The starting design is a 70-residue helical minibinder, modelled against a DUF937 domain-containing protein from Acetobacter. It has no well-defined position on this target. All structures here are computed rather than measured, as is every verdict on whether binding rises, falls or holds.

Target sequence: MTASTTEQLNSVMTKAADTLTAATTDTSGLFSALVQYLEHNGNTGEHELRQNAQIHGLHDQVKQWEQERRPAATTEDVVTKLLPAHAIETLAKQSGLSEKATIKALTGVLPAACHKDHADGKSA

Starting design: HRERGFFSEEERRRRRRLRRFLILFRIFLLFARFLRSLGNEAGLRQLMERFREHVHPDRFERMVAAFRAQ

Backbone model:
Amino acid sequence: MTASTTEQLNSVMTKAADTLTAATTDTSGLFSALVQYLEHNGNTGEHELRQNAQIHGLHDQVKQWEQERRPAATTEDVVTKLLPAHAIETLAKQSGLSEKATIKALTGVLPAACHKDHADGKSA
Amino acid sequence: HRERGFFSEEERRRRRRLRRFLILFRIFLLFARFLRSLGNEAGLRQLMERFREHVHPDRFERMVAAFRAQ
């Protein structure tokens, strides 16, 4: 009986921890960090992303994101193909997230950051 | 006096991220202390692993150090 109660408590605490870490994740901060990464040193990050898109057959996907006002989320596989490991490390450090959590958040953030009207971080 | 209107939007977002991290940090310490008070080492390990999976290693090291210092 005690072990079952302990397991239930651990499950509740683990779910609470997951909920709290998700609630404290600031996707607008990751969005800003990603835009800064893409634009640094004369758009070096953007050029790298476009090169990776061509290598992995994702050019049409990125072009679609650039044209859509609210692009749909993508997959973690696509994120890791488009962004090199060093970019993910930089974004994780700047956002305070683990690399795993950064990749998961980037599934929504990366398509949104590719839209051309995001230059000042506002949609109006 | 401090002119709040001079902060950039980026600085306001950075301050919100810091406040959210401090809340997470305090909640981590409360949960960890509670589980240790129960002698629940398996629960403590699970809690630490869940936070380790989400927060940057630099932040996680500070969280663990703060827990050990209490």

Each round alters the working design, the best so far, and its substitutions are kept only if computed binding goes up.

Round 1 makes Arg13→Tyr, Arg20→Ser and Phe31→Ile in the binder's first helix, and computed binding stays about the same. Tyr13 rests against the target's own Phe31, Ser20 against target Thr24, and Ile31 against target Met13. The variant finds a definite position, but that brings no clear advantage, and the starting design stays.

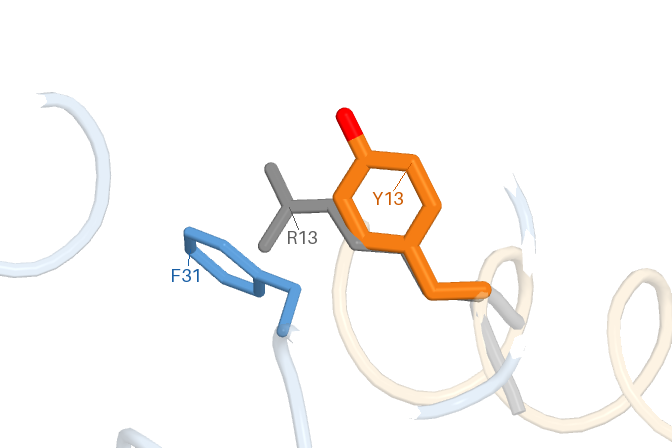
Binder Arg13→Tyr near target Phe31, with the old binder laid onto the new pose, the old side chain in gray, the new in orange and the target in blue. In every panel, a dashed line is a polar contact in that particular model; the text goes by what most predictions agree on, which may be fewer bonds.

Round 2 combines Phe34→Glu in the first helix with Leu47→Lys and Arg52→Trp in the second. Computed binding goes down. Trading two hydrophobic side chains for charges could weaken packing, but with neither design reliably placed, no contacts can confirm this.

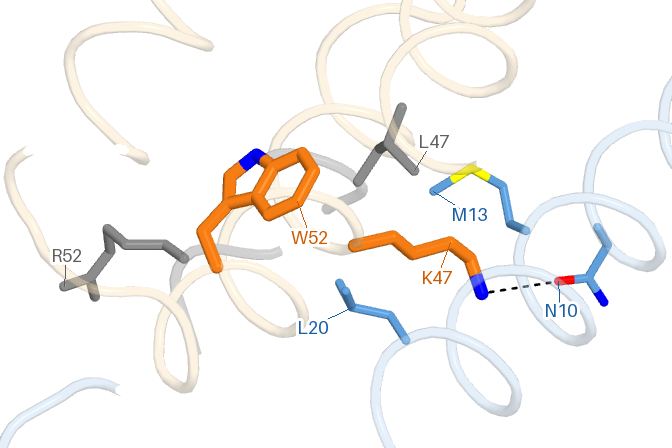
Binder Leu47→Lys and Arg52→Trp with target Asn10, Met13 and Leu20, the old binder overlaid on the new pose.

In round 3, Phe31→Arg and the second-helix substitution Gly43→Leu lower computed binding. The binder's position remains uncertain. Arginine is much harder to bury than phenylalanine, although its effect cannot be separated from that of the leucine.

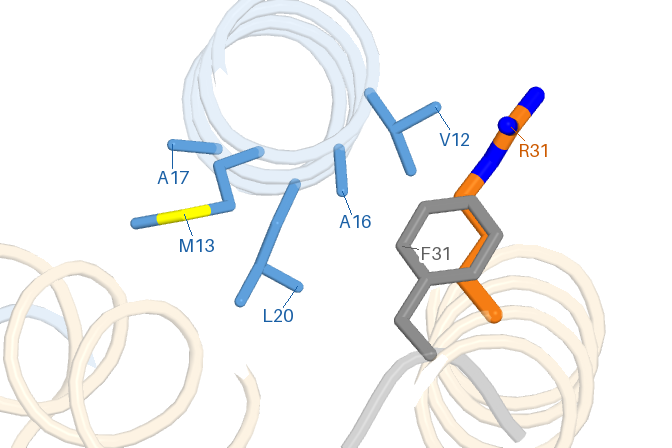
Binder Phe31→Arg with target Val12, Met13, Ala16, Ala17 and Leu20.

Round 4 pairs Gly43→Tyr with His56→Ser, in the loop after the second helix, and computed binding hardly moves. One site gains a ring and the other loses one, without the binder settling onto the target.

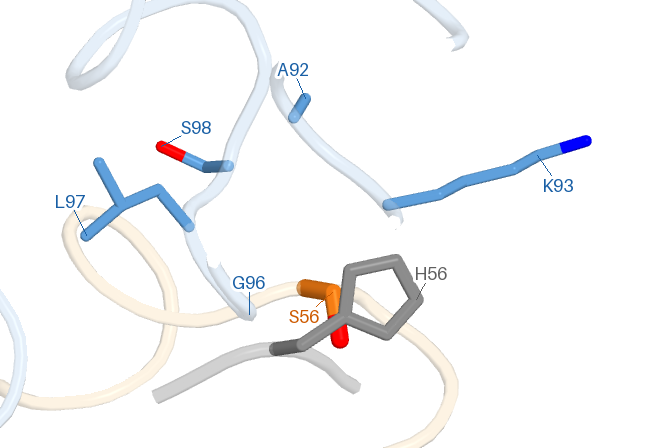
Binder His56→Ser with target Ala92, Lys93, Gly96, Leu97 and Ser98.

With Phe34→Leu and the loop substitution Val55→Met, round 5 leaves computed binding roughly level. Both exchanges preserve hydrophobic character, which may make them mild, but there is still no dependable interface to inspect.

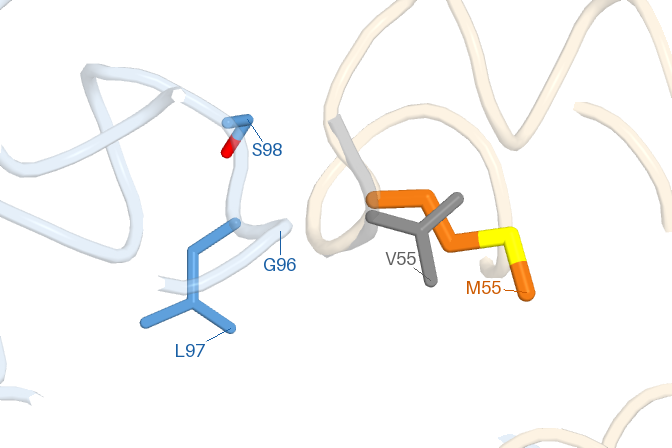
Binder Val55→Met beside target Gly96, Leu97 and Ser98.

Round 6 introduces His54→Asn at the end of the second helix and Asp58→Asn in the third. Computed binding is essentially unchanged. The variant does take a defined position, in which Asn54 lies against target Thr21 and forms a backbone-to-backbone hydrogen bond with target Ser98. Asn58 makes no lasting contact, and neither substitution is kept.

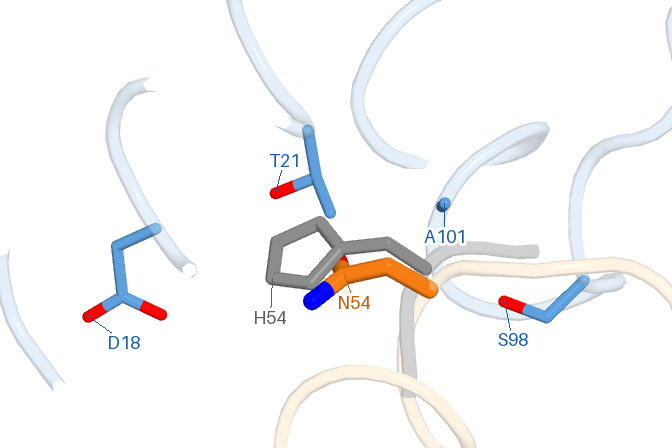
Binder His54→Asn among target Asp18, Thr21, Ser98 and Ala101.

Round 7 makes Phe31→Tyr and Leu38→Ala, both in the first helix, and computed binding goes down. An added hydroxyl and a shortened side chain make this stretch less hydrophobic. That is only a possible cause, since the variant cannot be placed with confidence.

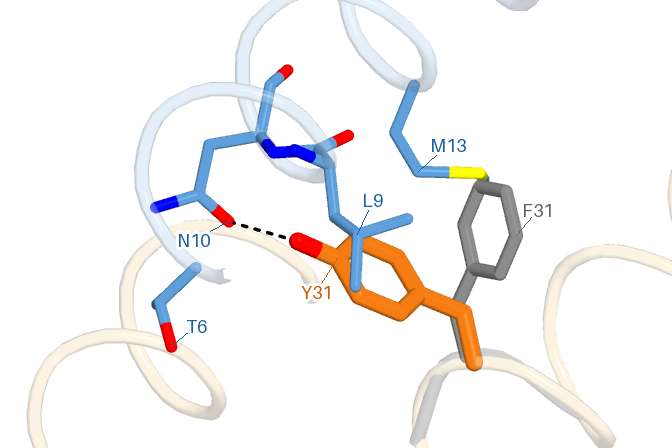
Binder Phe31→Tyr with target Thr6, Leu9, Asn10 and Met13, the old binder overlaid on the new pose.

In round 8, Phe31→Tyr comes with His56→Trp. Computed binding falls, and the binder's placement is again unresolved. Tyrosine at binder position 31 has now appeared in two losses, which casts suspicion on it, though it has not been tested alone.

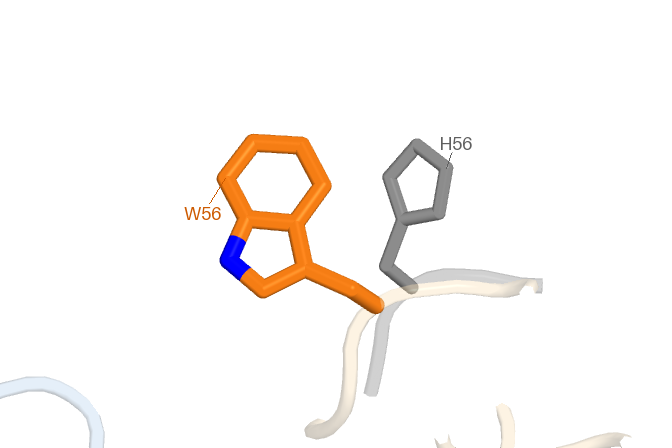
Binder His56→Trp, the old binder overlaid on the new pose, with no target residue near enough to draw.

Round 9 joins Gly43→Ile to His54→Asn, and computed binding goes up. The second helix now meets the target at two separate points. Ile43 sits against target Asn10 and Met13, while Asn54 touches target Thr25 and pairs its backbone with that of target Ser98. Two such footholds may steady the helix. Asn54 brought no gain with a different partner in round 6, so the credit belongs to the pair, and both enter the working design.

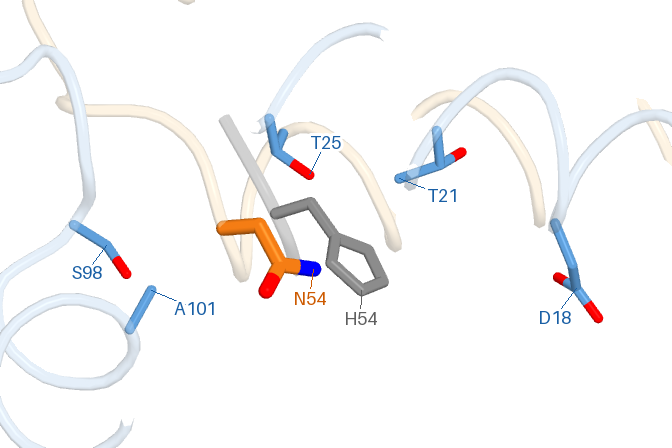
Binder His54→Asn with target Asp18, Thr21, Thr25, Ser98 and Ala101.

Round 10 applies Arg15→Tyr and Phe31→Met to the first helix. Computed binding drops. Binder position 15 has no steady contact with either side chain. Phe31 had covered target Met13, Ala16, Ala17 and Leu20, whereas Met31 here reaches only Met13. Some packing appears elsewhere, but binder Ile27, Phe34 and Arg50 each lose a partner. Poorer coverage of the hydrophobic patch may contribute in this particular variant, which is set aside.

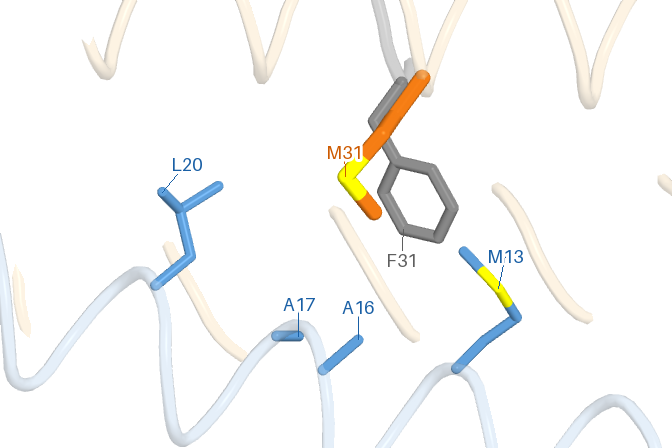
Binder Phe31→Met facing target Met13, Ala16, Ala17 and Leu20.

Round 11 makes Arg2→Pro, Phe31→Met and Ile43→Gly, and computed binding goes up sharply. The binder shifts on the target. Met31 lies across target Met13, Ala16 and Ala17, while binder Leu24 takes up target Leu20. The restored Gly43 gives up isoleucine's packing and only grazes target Asn10. Binder Arg20 now meets target Thr24 and hydrogen-bonds to the backbone of target Thr25. Position 2, in the binder's opening loop, has no steady contact before or after.

Removing bulk at position 43 may let the flexible methionine and the rest of its helix settle differently. Since Met31 also appeared in the loss of round 10, the combination seems to matter. All three substitutions are carried forward.

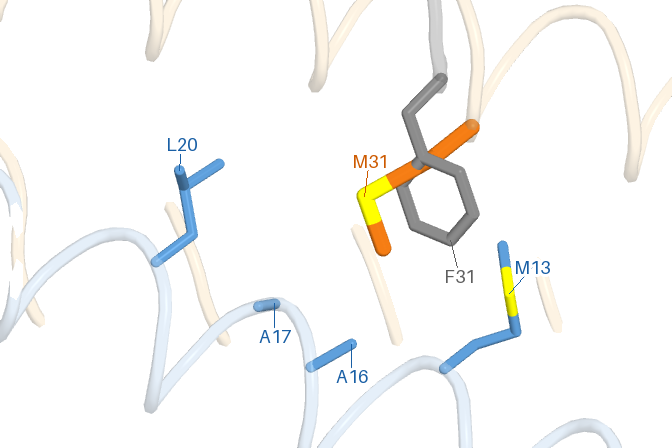
Binder Phe31→Met alongside target Met13, Ala16, Ala17 and Leu20.

In round 12, Leu24→Phe, Asn40→Trp and Asn54→Thr send computed binding far down. In the first helix, Phe24 keeps target Leu20 but trades target Thr21 for Ala23, Thr24 and Thr27, and binder Arg20 loses its new contacts. In the loop after that helix, Trp40 leans on target Leu9 and Met13 at the cost of asparagine's hydrogen bond to target Asn10. Thr54 retains the backbone pairing but loses a hydrogen bond to target Asp18. The added packing apparently fails to repay the lost polar contacts, and the working design stands.

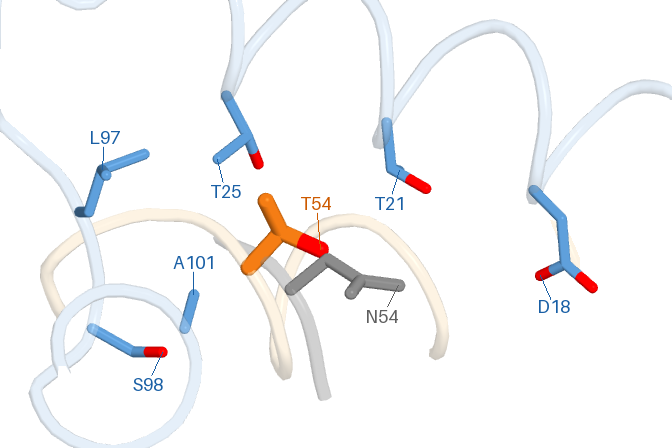
Binder Asn54→Thr with target Asp18, Thr21, Thr25, Leu97, Ser98 and Ala101.

Round 13 tests Leu35→Glu and Phe51→Leu. Computed binding falls steeply, and the binder no longer has a defined position. Leu35 in the first helix had touched target Met13, and Phe51 in the second had spanned target Ala17, Leu20 and Thr21. A charge beside methionine and a smaller side chain in place of the ring could each undermine this largely nonpolar interface.

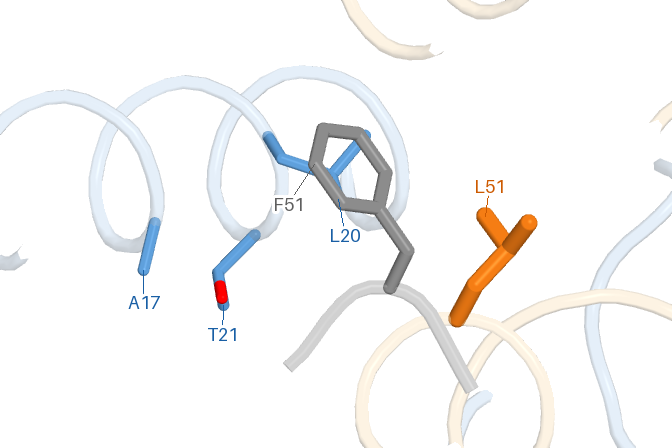
Binder Phe51→Leu beside target Ala17, Leu20 and Thr21.

With Leu24→Gln and Gln46→Val in round 14, computed binding goes down. Gln24 touches target Thr24 instead of Leu20 and Thr21, and binder Arg20 again loses its hold on target Thr24 and Thr25. In the second helix, Val46 rests on target Thr14, which glutamine only brushed. That closer fit probably cannot offset the disturbance around position 24, and the variant is dropped.

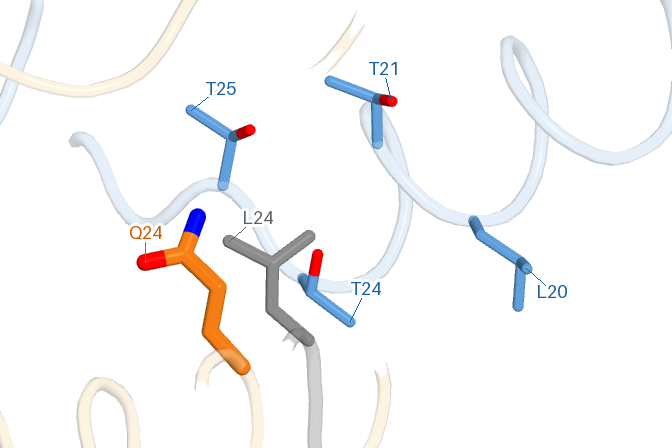
Binder Leu24→Gln with target Leu20, Thr21, Thr24 and Thr25.

Round 15 changes neighbours in the third helix, Asp58→Leu and Arg59→Asp, and computed binding goes up by a large margin. The local contacts do not explain it: Leu58 loses aspartate's faint touch on target Lys93, and Asp59 only skims target Gly96, where arginine had packed. Elsewhere, binder Glu9 gains packing and a hydrogen bond with target Ser32, and binder Arg13 reaches target Gly29. Meanwhile Met31 leaves target Ala16 and Ala17, and Arg20 loses its bond to target Thr25. The benefit may be indirect, through the seating of the first helix. Both substitutions are kept.

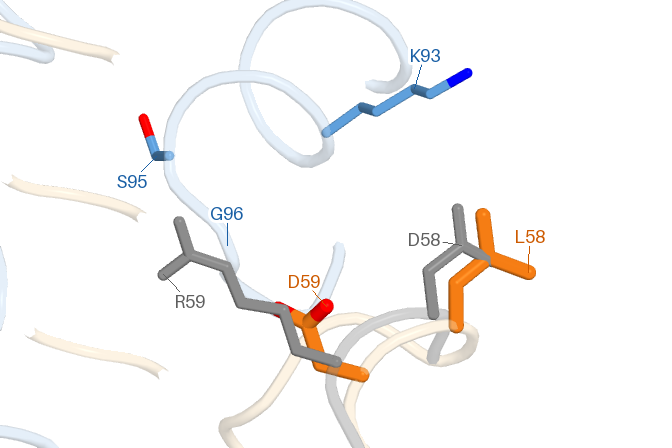
Binder Asp58→Leu and Arg59→Asp near target Lys93, Ser95 and Gly96.

Round 16 brings Leu24→His, Gly43→Gln and Gln46→Asn, and computed binding goes down heavily. His24 contacts target Thr19 in place of Leu20 and Thr21. Gln43 merely brushes target Leu9 and Met13, as Asn46 does Met13. Binder Arg16 and Arg20 find new partners, but Arg16 loses its salt bridge to target Asp26, and Arg13 leaves target Gly29. A more polar residue at position 24 may unseat the helix, though the three effects cannot be separated.

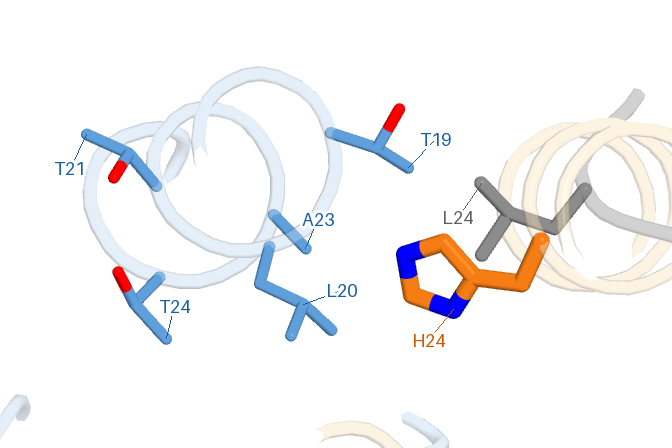
Binder Leu24→His with target Thr19, Leu20, Thr21, Ala23 and Thr24.

The best design overall is the working design from round 15. It carries Arg2→Pro, Phe31→Met, His54→Asn, Asp58→Leu and Arg59→Asp, with position 43 back at glycine. Its computed binding is far above that of the start, and its interface is predicted with confidence.

Final design: HPERGFFSEEERRRRRRLRRFLILFRIFLLMARFLRSLGNEAGLRQLMERFRENVHPLDFERMVAAFRAQ

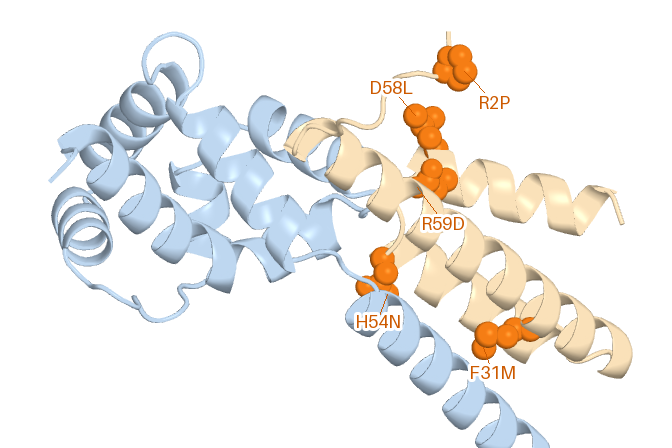
The whole final complex, with the target pale blue, the binder pale orange and side chains that differ from the start as orange spheres.

Against this target, the predictions favor a hydrophobic binder face laid along the helix bearing target Leu9, Met13, Ala17, Leu20 and Thr21. Binder Leu24, Ile27, Met31, Phe34, Leu35 and Phe51 supply it. Around that face they favor complementary charges, with binder Arg16, Arg50 and Glu53 forming salt bridges to target Asp26, Asp18 and Lys100, respectively. Polar binder residues add hydrogen bonds: Glu9 and Arg13 to target Ser32, Asn40 to target Asn10, and the long Arg17 and Arg20 to the target's backbone. Binder Asn54 and His56 pair backbone to backbone with the target loop at Ser98 and Gly96.

The predictions disfavor variants that put aromatic or polar residues at binder position 24, tyrosine or arginine at 31, or a charge at 35 together with a smaller residue at 51. They also disfavor gaining bulk at the expense of hydrogen bonds at 40 and 54. Each warning rests on combined substitutions, but together they point to a snug nonpolar centre with its polar rim intact.